Our target is thiamine biosynthesis protein ThiS, from the Bacteroidota/Chlorobiota group.

Here is its sequence: MTIYLNDTAKECESSISLLGFLQTESLAEARGIAVAVNQSVVPRSDWETYQLKNQDQVMVIRATQGG

And here is the starting nanobody, numbered sequentially along the chain: EVQLVESGGGLVQAGGSLRLFCAASGFTVSDDVIAWLRQAPGKRREWVADINLDGETDYADSVKDRFTISRDNAKNTVSLQMNSLKPEDTAIYFCARFDLELDEDGNVVTKGKIYWGQGTQVTVSS

Co-folded model of the target and the binder:
Amino acid sequence: MTIYLNDTAKECESSISLLGFLQTESLAEARGIAVAVNQSVVPRSDWETYQLKNQDQVMVIRATQGG
Amino acid sequence: EVQLVESGGGLVQAGGSLRLFCAASGFTVSDDVIAWLRQAPGKRREWVADINLDGETDYADSVKDRFTISRDNAKNTVSLQMNSLKPEDTAIYFCARFDLELDEDGNVVTKGKIYWGQGTQVTVSS
């Protein structure tokens, strides 16, 4: 399925959690980031259970300099 | 109340420049992540640039080296300088505030809200 990460389309598995997707993008261990899906911020504790759907827009921003 | 008001949009020829402004009220722009996004007709709203609490900036590859996001804390505004504009930059440009709660490690701990302005139209003619 296609997931949009910021300005870029990414192809990924047809069934993947937000955490799984972020792991494939090497972002799961990043500190100080905020992640939103379809304009709703998803807290870190929810990443493992949040299931992505085809065409979901994932936005990753650096909220603070690594800490 | 929290408000974001965009201005500075208009019609410009390809190769030209515009400067967009996002005026904030009800919060301090340096306390949150402020982003510019854009939406062309029939397309998804896409991220363009952001500036974080530490003043660090990030840009989409499609606008890198042409657009500059900056923050004016005295005026409580964020601006987007757009140079070397292309017809592909035609869109409604939105300013967005990410209202975040962070723990000591920098993790977002609660479901946050994104606040949007009404948008300002930028049209780049060939």

Every structure and verdict on binding that follows was predicted, not measured.

## Variant 1: Positions 56, 102, 105 and 106

We began with four binder replacements: E to D at position 56 in CDR2 and, in CDR3, L to F at 102, D to L at 105 and G to D at 106. The originals met the target's R62 and Q65, A63, R31 and G32, respectively. Predicted binding hardly moved, so the starting nanobody remained the working design. Salt bridges to target R62 and R31 disappeared, perhaps offset by new contacts, including a hydrogen bond from D106 to the target's G67 backbone.

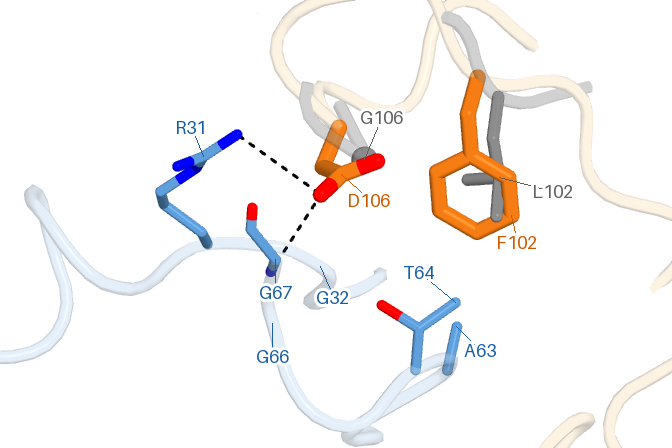
G to D at position 106 and L to F at 102, with old side chains gray, new ones orange, and target residues including R31, G32 and A63 blue. The close-ups each come from a single predicted structure, whose polar contacts are dashed; only those that persist from model to model count as bonds in the text.

## Variant 2: Position 98

Next came F to M at position 98, where the CDR3 ring lay against target M59 and I61. The variant was an equally good predicted binder and was set aside. Methionine kept those partners and reached target A34, suggesting that a hydrophobic chain could stand in for the ring.

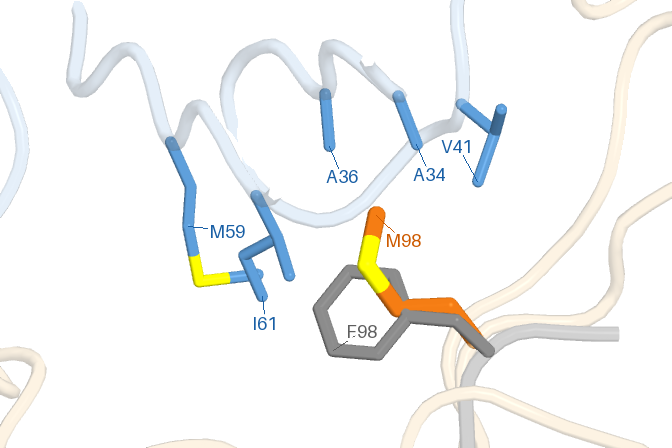
F to M at position 98, with target A34, M59 and I61.

## Variant 3: Position 102

What about L to F at position 102 alone, where leucine touched target A63? It was expected neither to help nor to hurt, and was not kept. Phenylalanine met the same alanine, so its extra bulk apparently bought little.

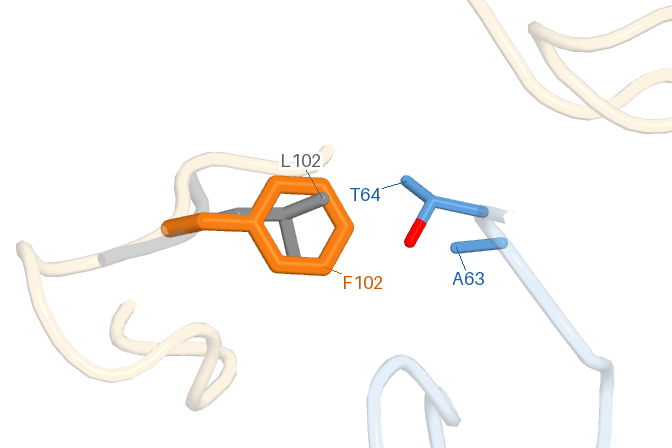
L to F at position 102, beside target A63 and T64.

## Variant 4: Positions 50, 54, 106 and 114

This variant combined D to V at position 50, D to E at 54, G to H at 106 and I to H at 114. The old residues contacted target I61, T64 and Q65, G32 and Q39, respectively. The result was a poorer predicted binder. It could not be placed reliably on the target, and we cannot single out a culprit.

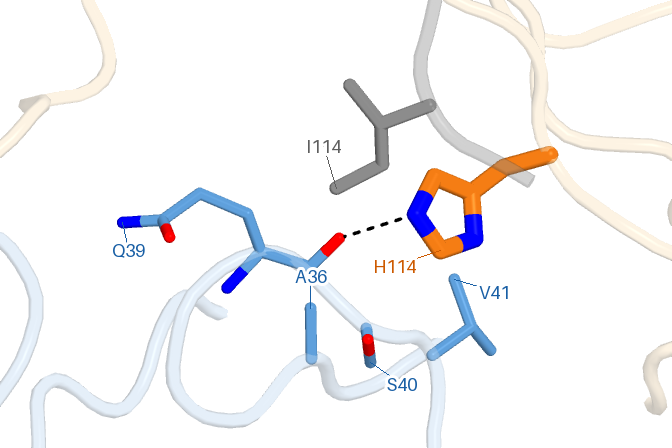
I to H at position 114, near target Q39 and V41.

## Variant 5: Position 113

Then came K to Y at position 113, a CDR3 site with no lasting target contact. This was predicted to improve binding, and Y113 entered the working design. The tyrosine only grazed target Q39, S40 and V41, but the binder's I114 gained a backbone hydrogen bond with Q39, and its V108 reached V41. Tyrosine favors extended backbones, so it may have helped align its neighbors.

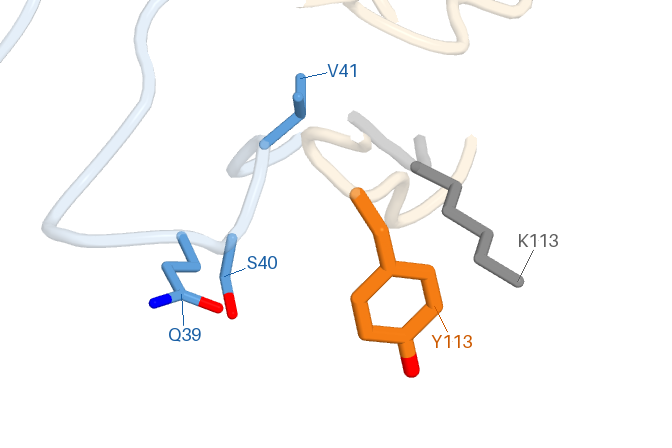
K to Y at position 113, with target Q39, S40 and V41.

## Variant 6: Position 112

Next door, we had G to L at position 112, whose backbone hydrogen-bonded to that of target V41. The variant was predicted to bind more weakly. The bond survived, so the contacts offered no explanation.

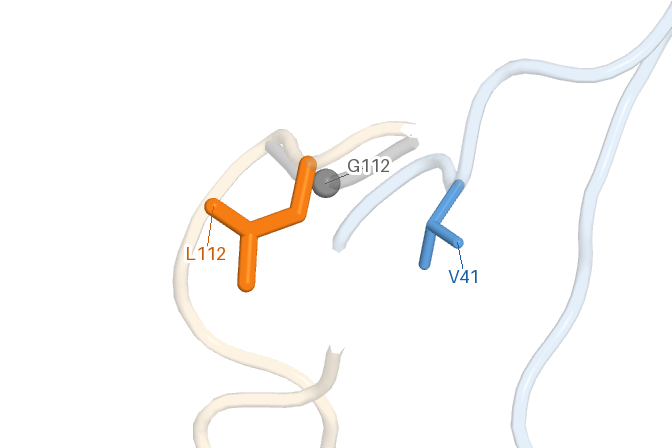
G to L at position 112, beside target V41.

## Variant 7: Position 108

V to F at position 108 changed a CDR3 residue that nestled against target A34, V41 and P43 and paired its backbone with target R44. This was expected to hurt badly. No dependable complex emerged; the ring was plausibly too large for the space valine had filled.

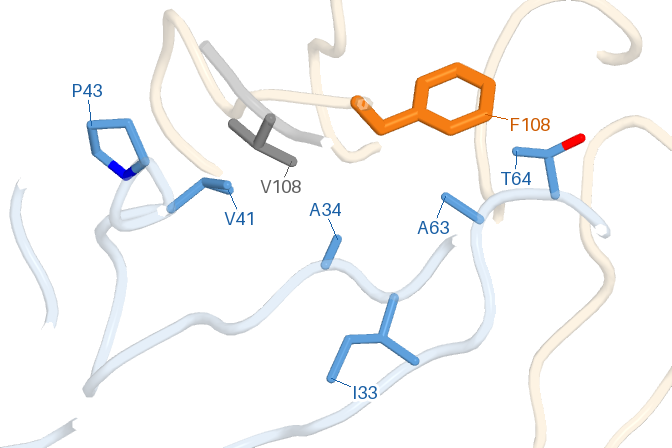
V to F at position 108, overlaid on the earlier pose, with target A34, V41 and P43.

## Variant 8: Positions 32, 53, 102 and 111

Here the replacements were D to S at position 32, L to R at 53, L to F at 102 and K to E at 111. D32 had no regular partner, both leucines met target A63, and K111 skimmed target S40, V41 and P43. The combination was a far poorer predicted binder. Its placement was uncertain, and although F102 had been harmless earlier, the cause could not be isolated.

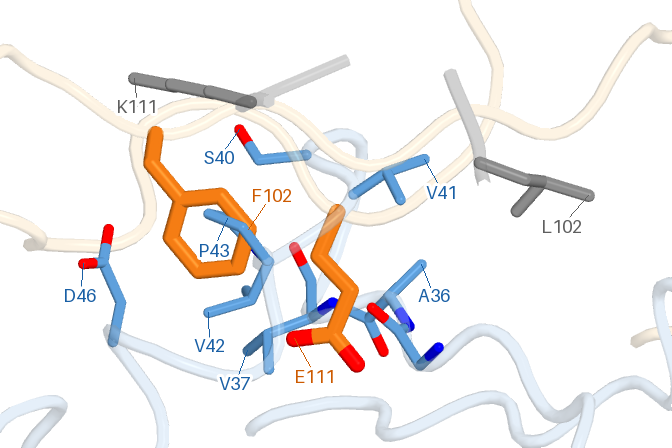
K to E at position 111 and L to F at 102, overlaid on the earlier pose, with target S40, V41 and P43.

## Variant 9: Position 56

Back in CDR2, E to T at position 56 replaced a glutamate then hydrogen-bonded to target Q65. It was predicted to impair binding severely, leaving no trustworthy pose. Aspartate had been tolerated in the first variant, so negative charge near target R62 may have mattered.

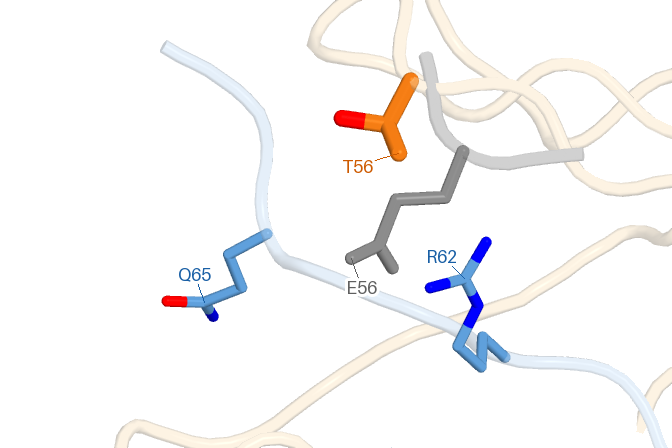
E to T at position 56, with target R62 and Q65.

## Variant 10: Position 107

N to D at position 107 altered a CDR3 residue hydrogen-bonded to target R44. The variant was predicted to bind about as tightly as before, and was not adopted. Aspartate formed salt bridges with target R31 and R44, but these perhaps only repaid the cost of pulling charges away from water.

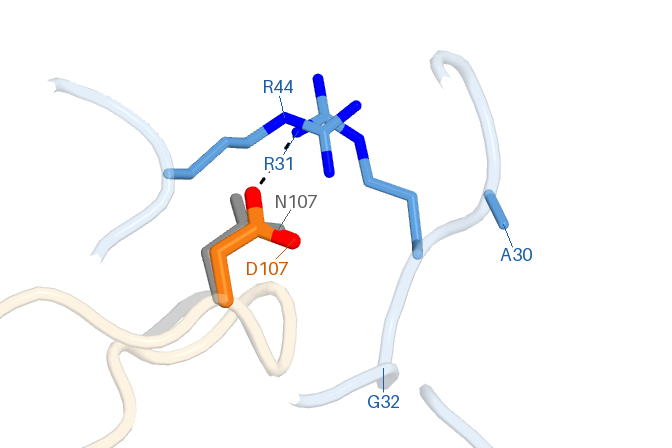
N to D at position 107, with target R31 and R44.

## Variant 11: Positions 53 and 107 to 109

L to I at position 53 arrived with N to D at 107, V to D at 108 and V to P at 109. On the target, L53 had bonded to A63 and N107 to R44, while V108 covered A34, V41 and P43, and V109 brushed P43. Expected binding was essentially unchanged, as was the working design. In the new pose, D107 and D108 formed salt bridges with target R31 and R44, while P109 lay across target G32, I33 and A34. Proline may have taken over part of V108's hydrophobic role.

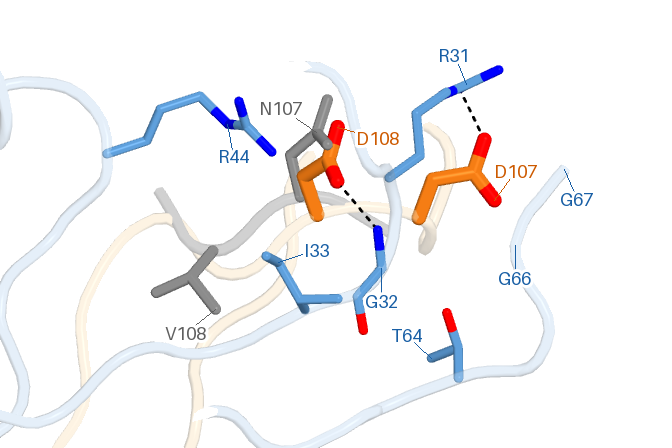
V to D at position 108 and N to D at 107, with the old binder overlaid on the new pose, near target R31, G32 and R44.

## Variant 12: Positions 50, 52, 54 and 107

Next we had D to E at position 50, N to R at 52, D to M at 54 and N to L at 107. The CDR2 residues had lined the target from I61 to Q65, and N107 had met target R44. This was expected to be a much weaker binder. No convincing complex formed, possibly because longer side chains disrupted a close polar fit.

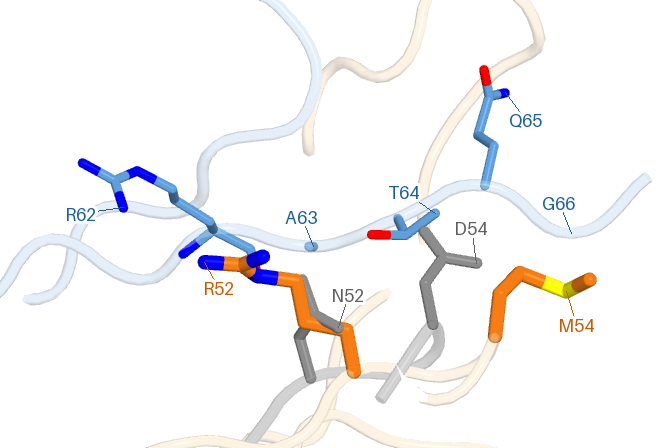
N to R at position 52 and D to M at 54, along target R62 to G66.

## Variant 13: Position 112

We returned to the glycine paired with target V41, this time with G to V at position 112. The replacement was expected to hurt. Valine touched V41, but the backbone bond vanished, as did that between binder I114 and target Q39. Together with leucine's result, this suggested that the loop preferred glycine's backbone freedom.

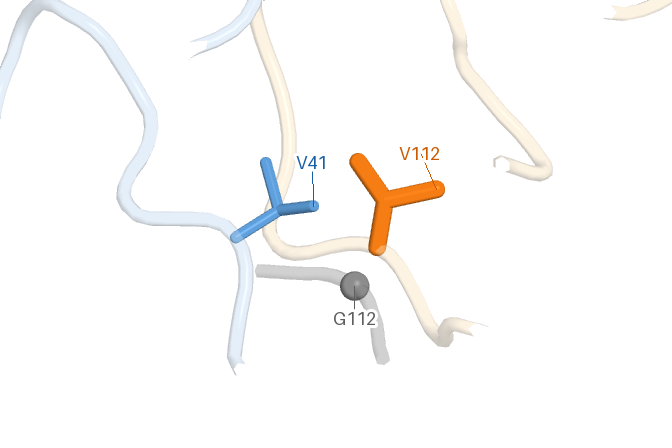
G to V at position 112, beside target V41.

## Variant 14: Position 53

L to I at position 53 now appeared alone, at a residue whose backbone bonded to target A63. The variant was predicted to bind more tightly and became the working design. That bond persisted, while binder D54 settled against target Q65 and binder E56 lost its hydrogen bond there. These shifts hardly explained the gain; isoleucine's branching near the backbone may have steadied CDR2.

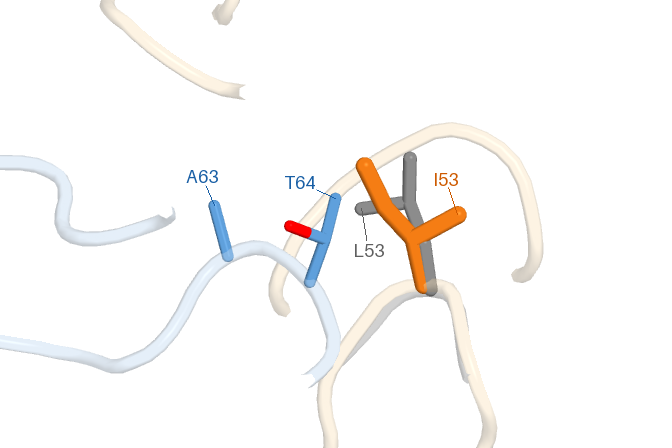
L to I at position 53, with target A63 and T64.

## Variant 15: Position 52

One residue back, N to W at position 52 replaced an asparagine that lay against target R62 and A63 and hydrogen-bonded to the R62 backbone. It made a far poorer predicted binder, without a reliable pose. Tryptophan probably could not fit so close to the target's main chain.

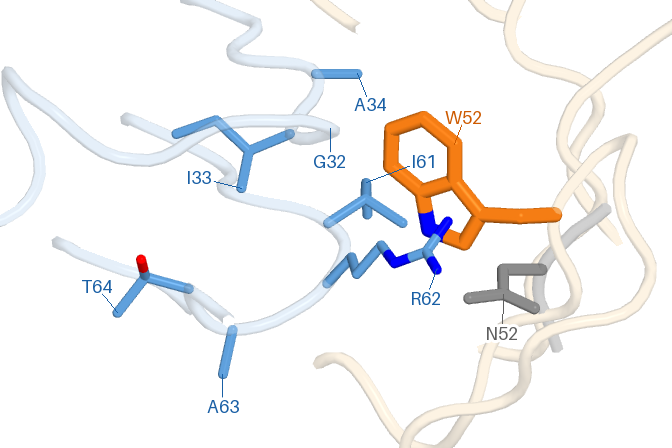
N to W at position 52, near target I61, R62 and A63.

## Variant 16: Position 108

V to A at position 108 shortened the side chain facing target A34, V41 and P43. This was predicted to impair binding. Alanine kept the backbone bond to target R44 but lost the hydrophobic contacts, which had likely contributed to the fit.

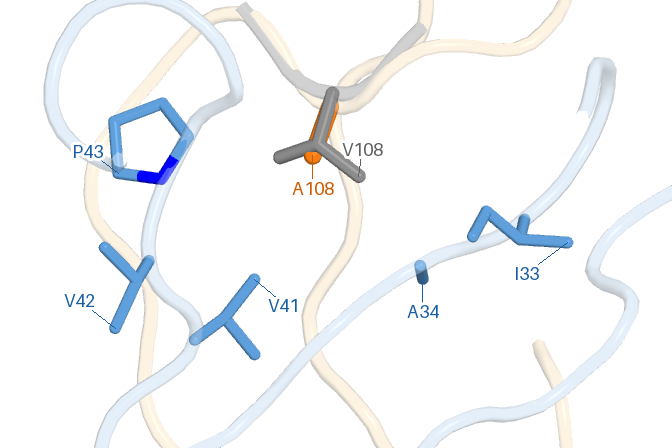
V to A at position 108, with target A34, V41 and P43.

## Variant 17: Positions 33, 57, 106 and 107

This set comprised V to P at position 33 in CDR1, T to I at 57, G to L at 106 and N to D at 107. V33 had rested on target I61 and A63, and N107 on target R44; G106 had grazed the target, and T57 had no consistent partner. The variant was a better predicted binder, and all four replacements were carried forward. P33 kept valine's partners, I57 found none, and L106 and D107 only brushed target R31. Binder E56 regained its hydrogen bond to target Q65, though contacts were lost elsewhere. Loop shape may have improved, but no single replacement can take the credit.

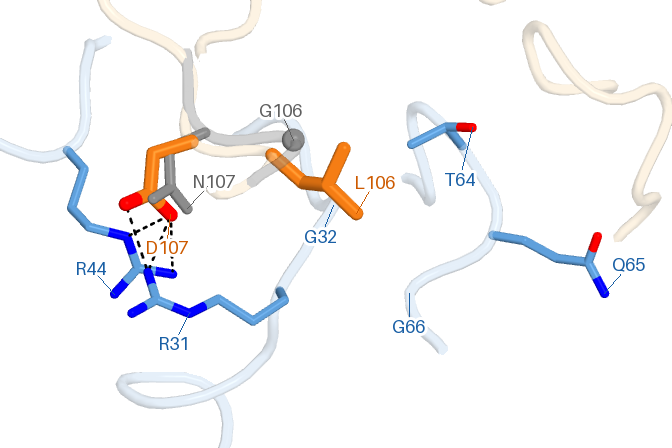
N to D at position 107 and G to L at 106, near target R31, G32 and R44.

## Variant 18: Positions 50, 58, 102 and 112

Then came D to F at position 50, D to L at 58, L to F at 102 and G to Q at 112. D50 had touched target I61, D58 had formed a salt bridge with target R62, and the others had made glancing contacts. The variant was predicted to bind far more weakly and had no credible pose. Losing the salt bridge or the glycine could have contributed, as could crowding at 50.

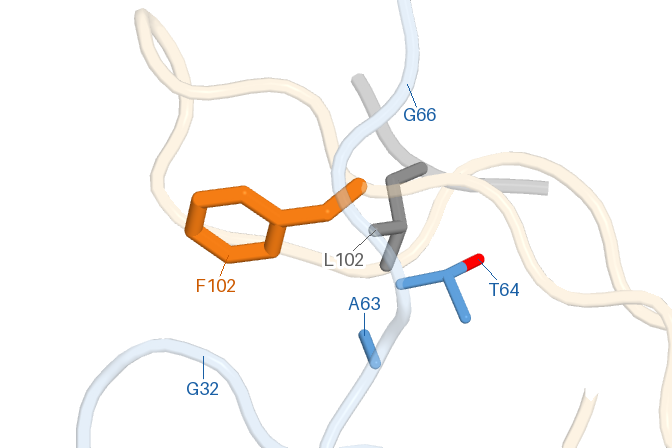
L to F at position 102, with target G32, A63 and T64.

## Variant 19: Position 30

S to G at position 30 changed a CDR1 residue with no sustained target contact. It was expected to hurt greatly. Glycine found no partner either, yet binder E46 came near the like-charged target D7, binder R44 switched its hydrogen bond from target Q57 to Q55, and binder E56 lost its bond to target Q65. A looser CDR1 might have shifted the nanobody, though that link is speculative.

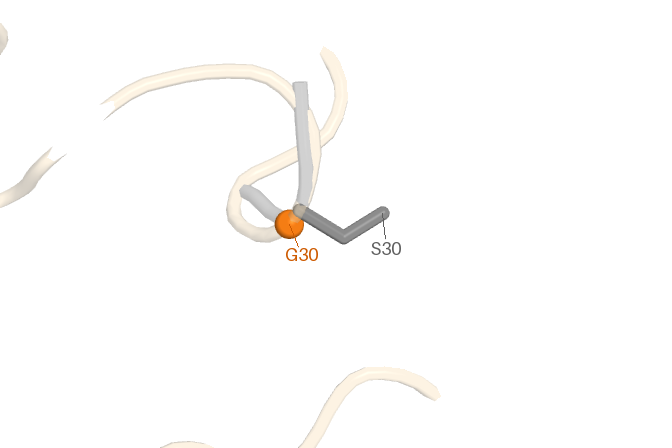
S to G at position 30, with no target residue close enough to show.

## The design and its lessons

The best design was variant 17, carrying P33, I53, I57, L106, D107 and Y113. It was expected to be a far stronger binder than the starting nanobody, although confidence in its modelled interface was moderate.

Here is its sequence: EVQLVESGGGLVQAGGSLRLFCAASGFTVSDDPIAWLRQAPGKRREWVADINIDGEIDYADSVKDRFTISRDNAKNTVSLQMNSLKPEDTAIYFCARFDLELDEDLDVVTKGYIYWGQGTQVTVSS

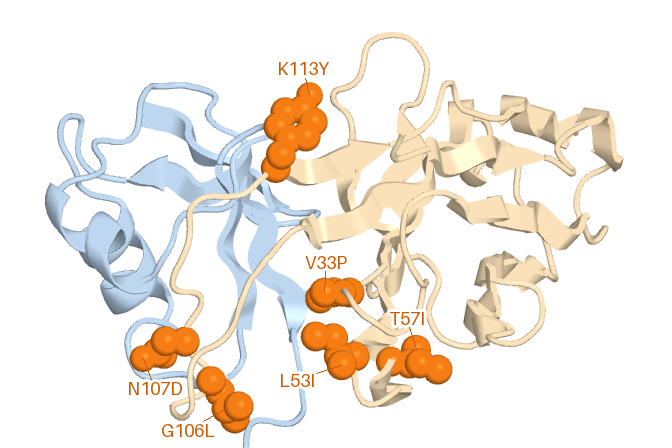
The final complex, with the target pale blue, the binder pale orange and side chains that differ from the start as orange spheres.

So what did this target want? The predictions favored hydrophobic cover for its A34, V41, M59, I61 and A63, supplied by the binder's P33, L37, F98 and L100, with methionine tolerated at 98. Along target R62 to Q65, they favored a closely fitted, acidic CDR2: a compact asparagine at 52, isoleucine at 53 with its backbone bonded to the target, and carboxylates at 54, 56 and 58. Near target Q39, binder I114 and W116 made the contacts, with tyrosine preferred at 113 and glycine at 112. Valine did better than alanine or phenylalanine at 108, although it was not among the final design's main contacts.

Extra salt bridges to target R31 and R44 brought no predicted gain by themselves. In the binder, the predictions argued against large rings at 52 or 108, threonine in place of the acid at 56, bulk at 112 and glycine at 30.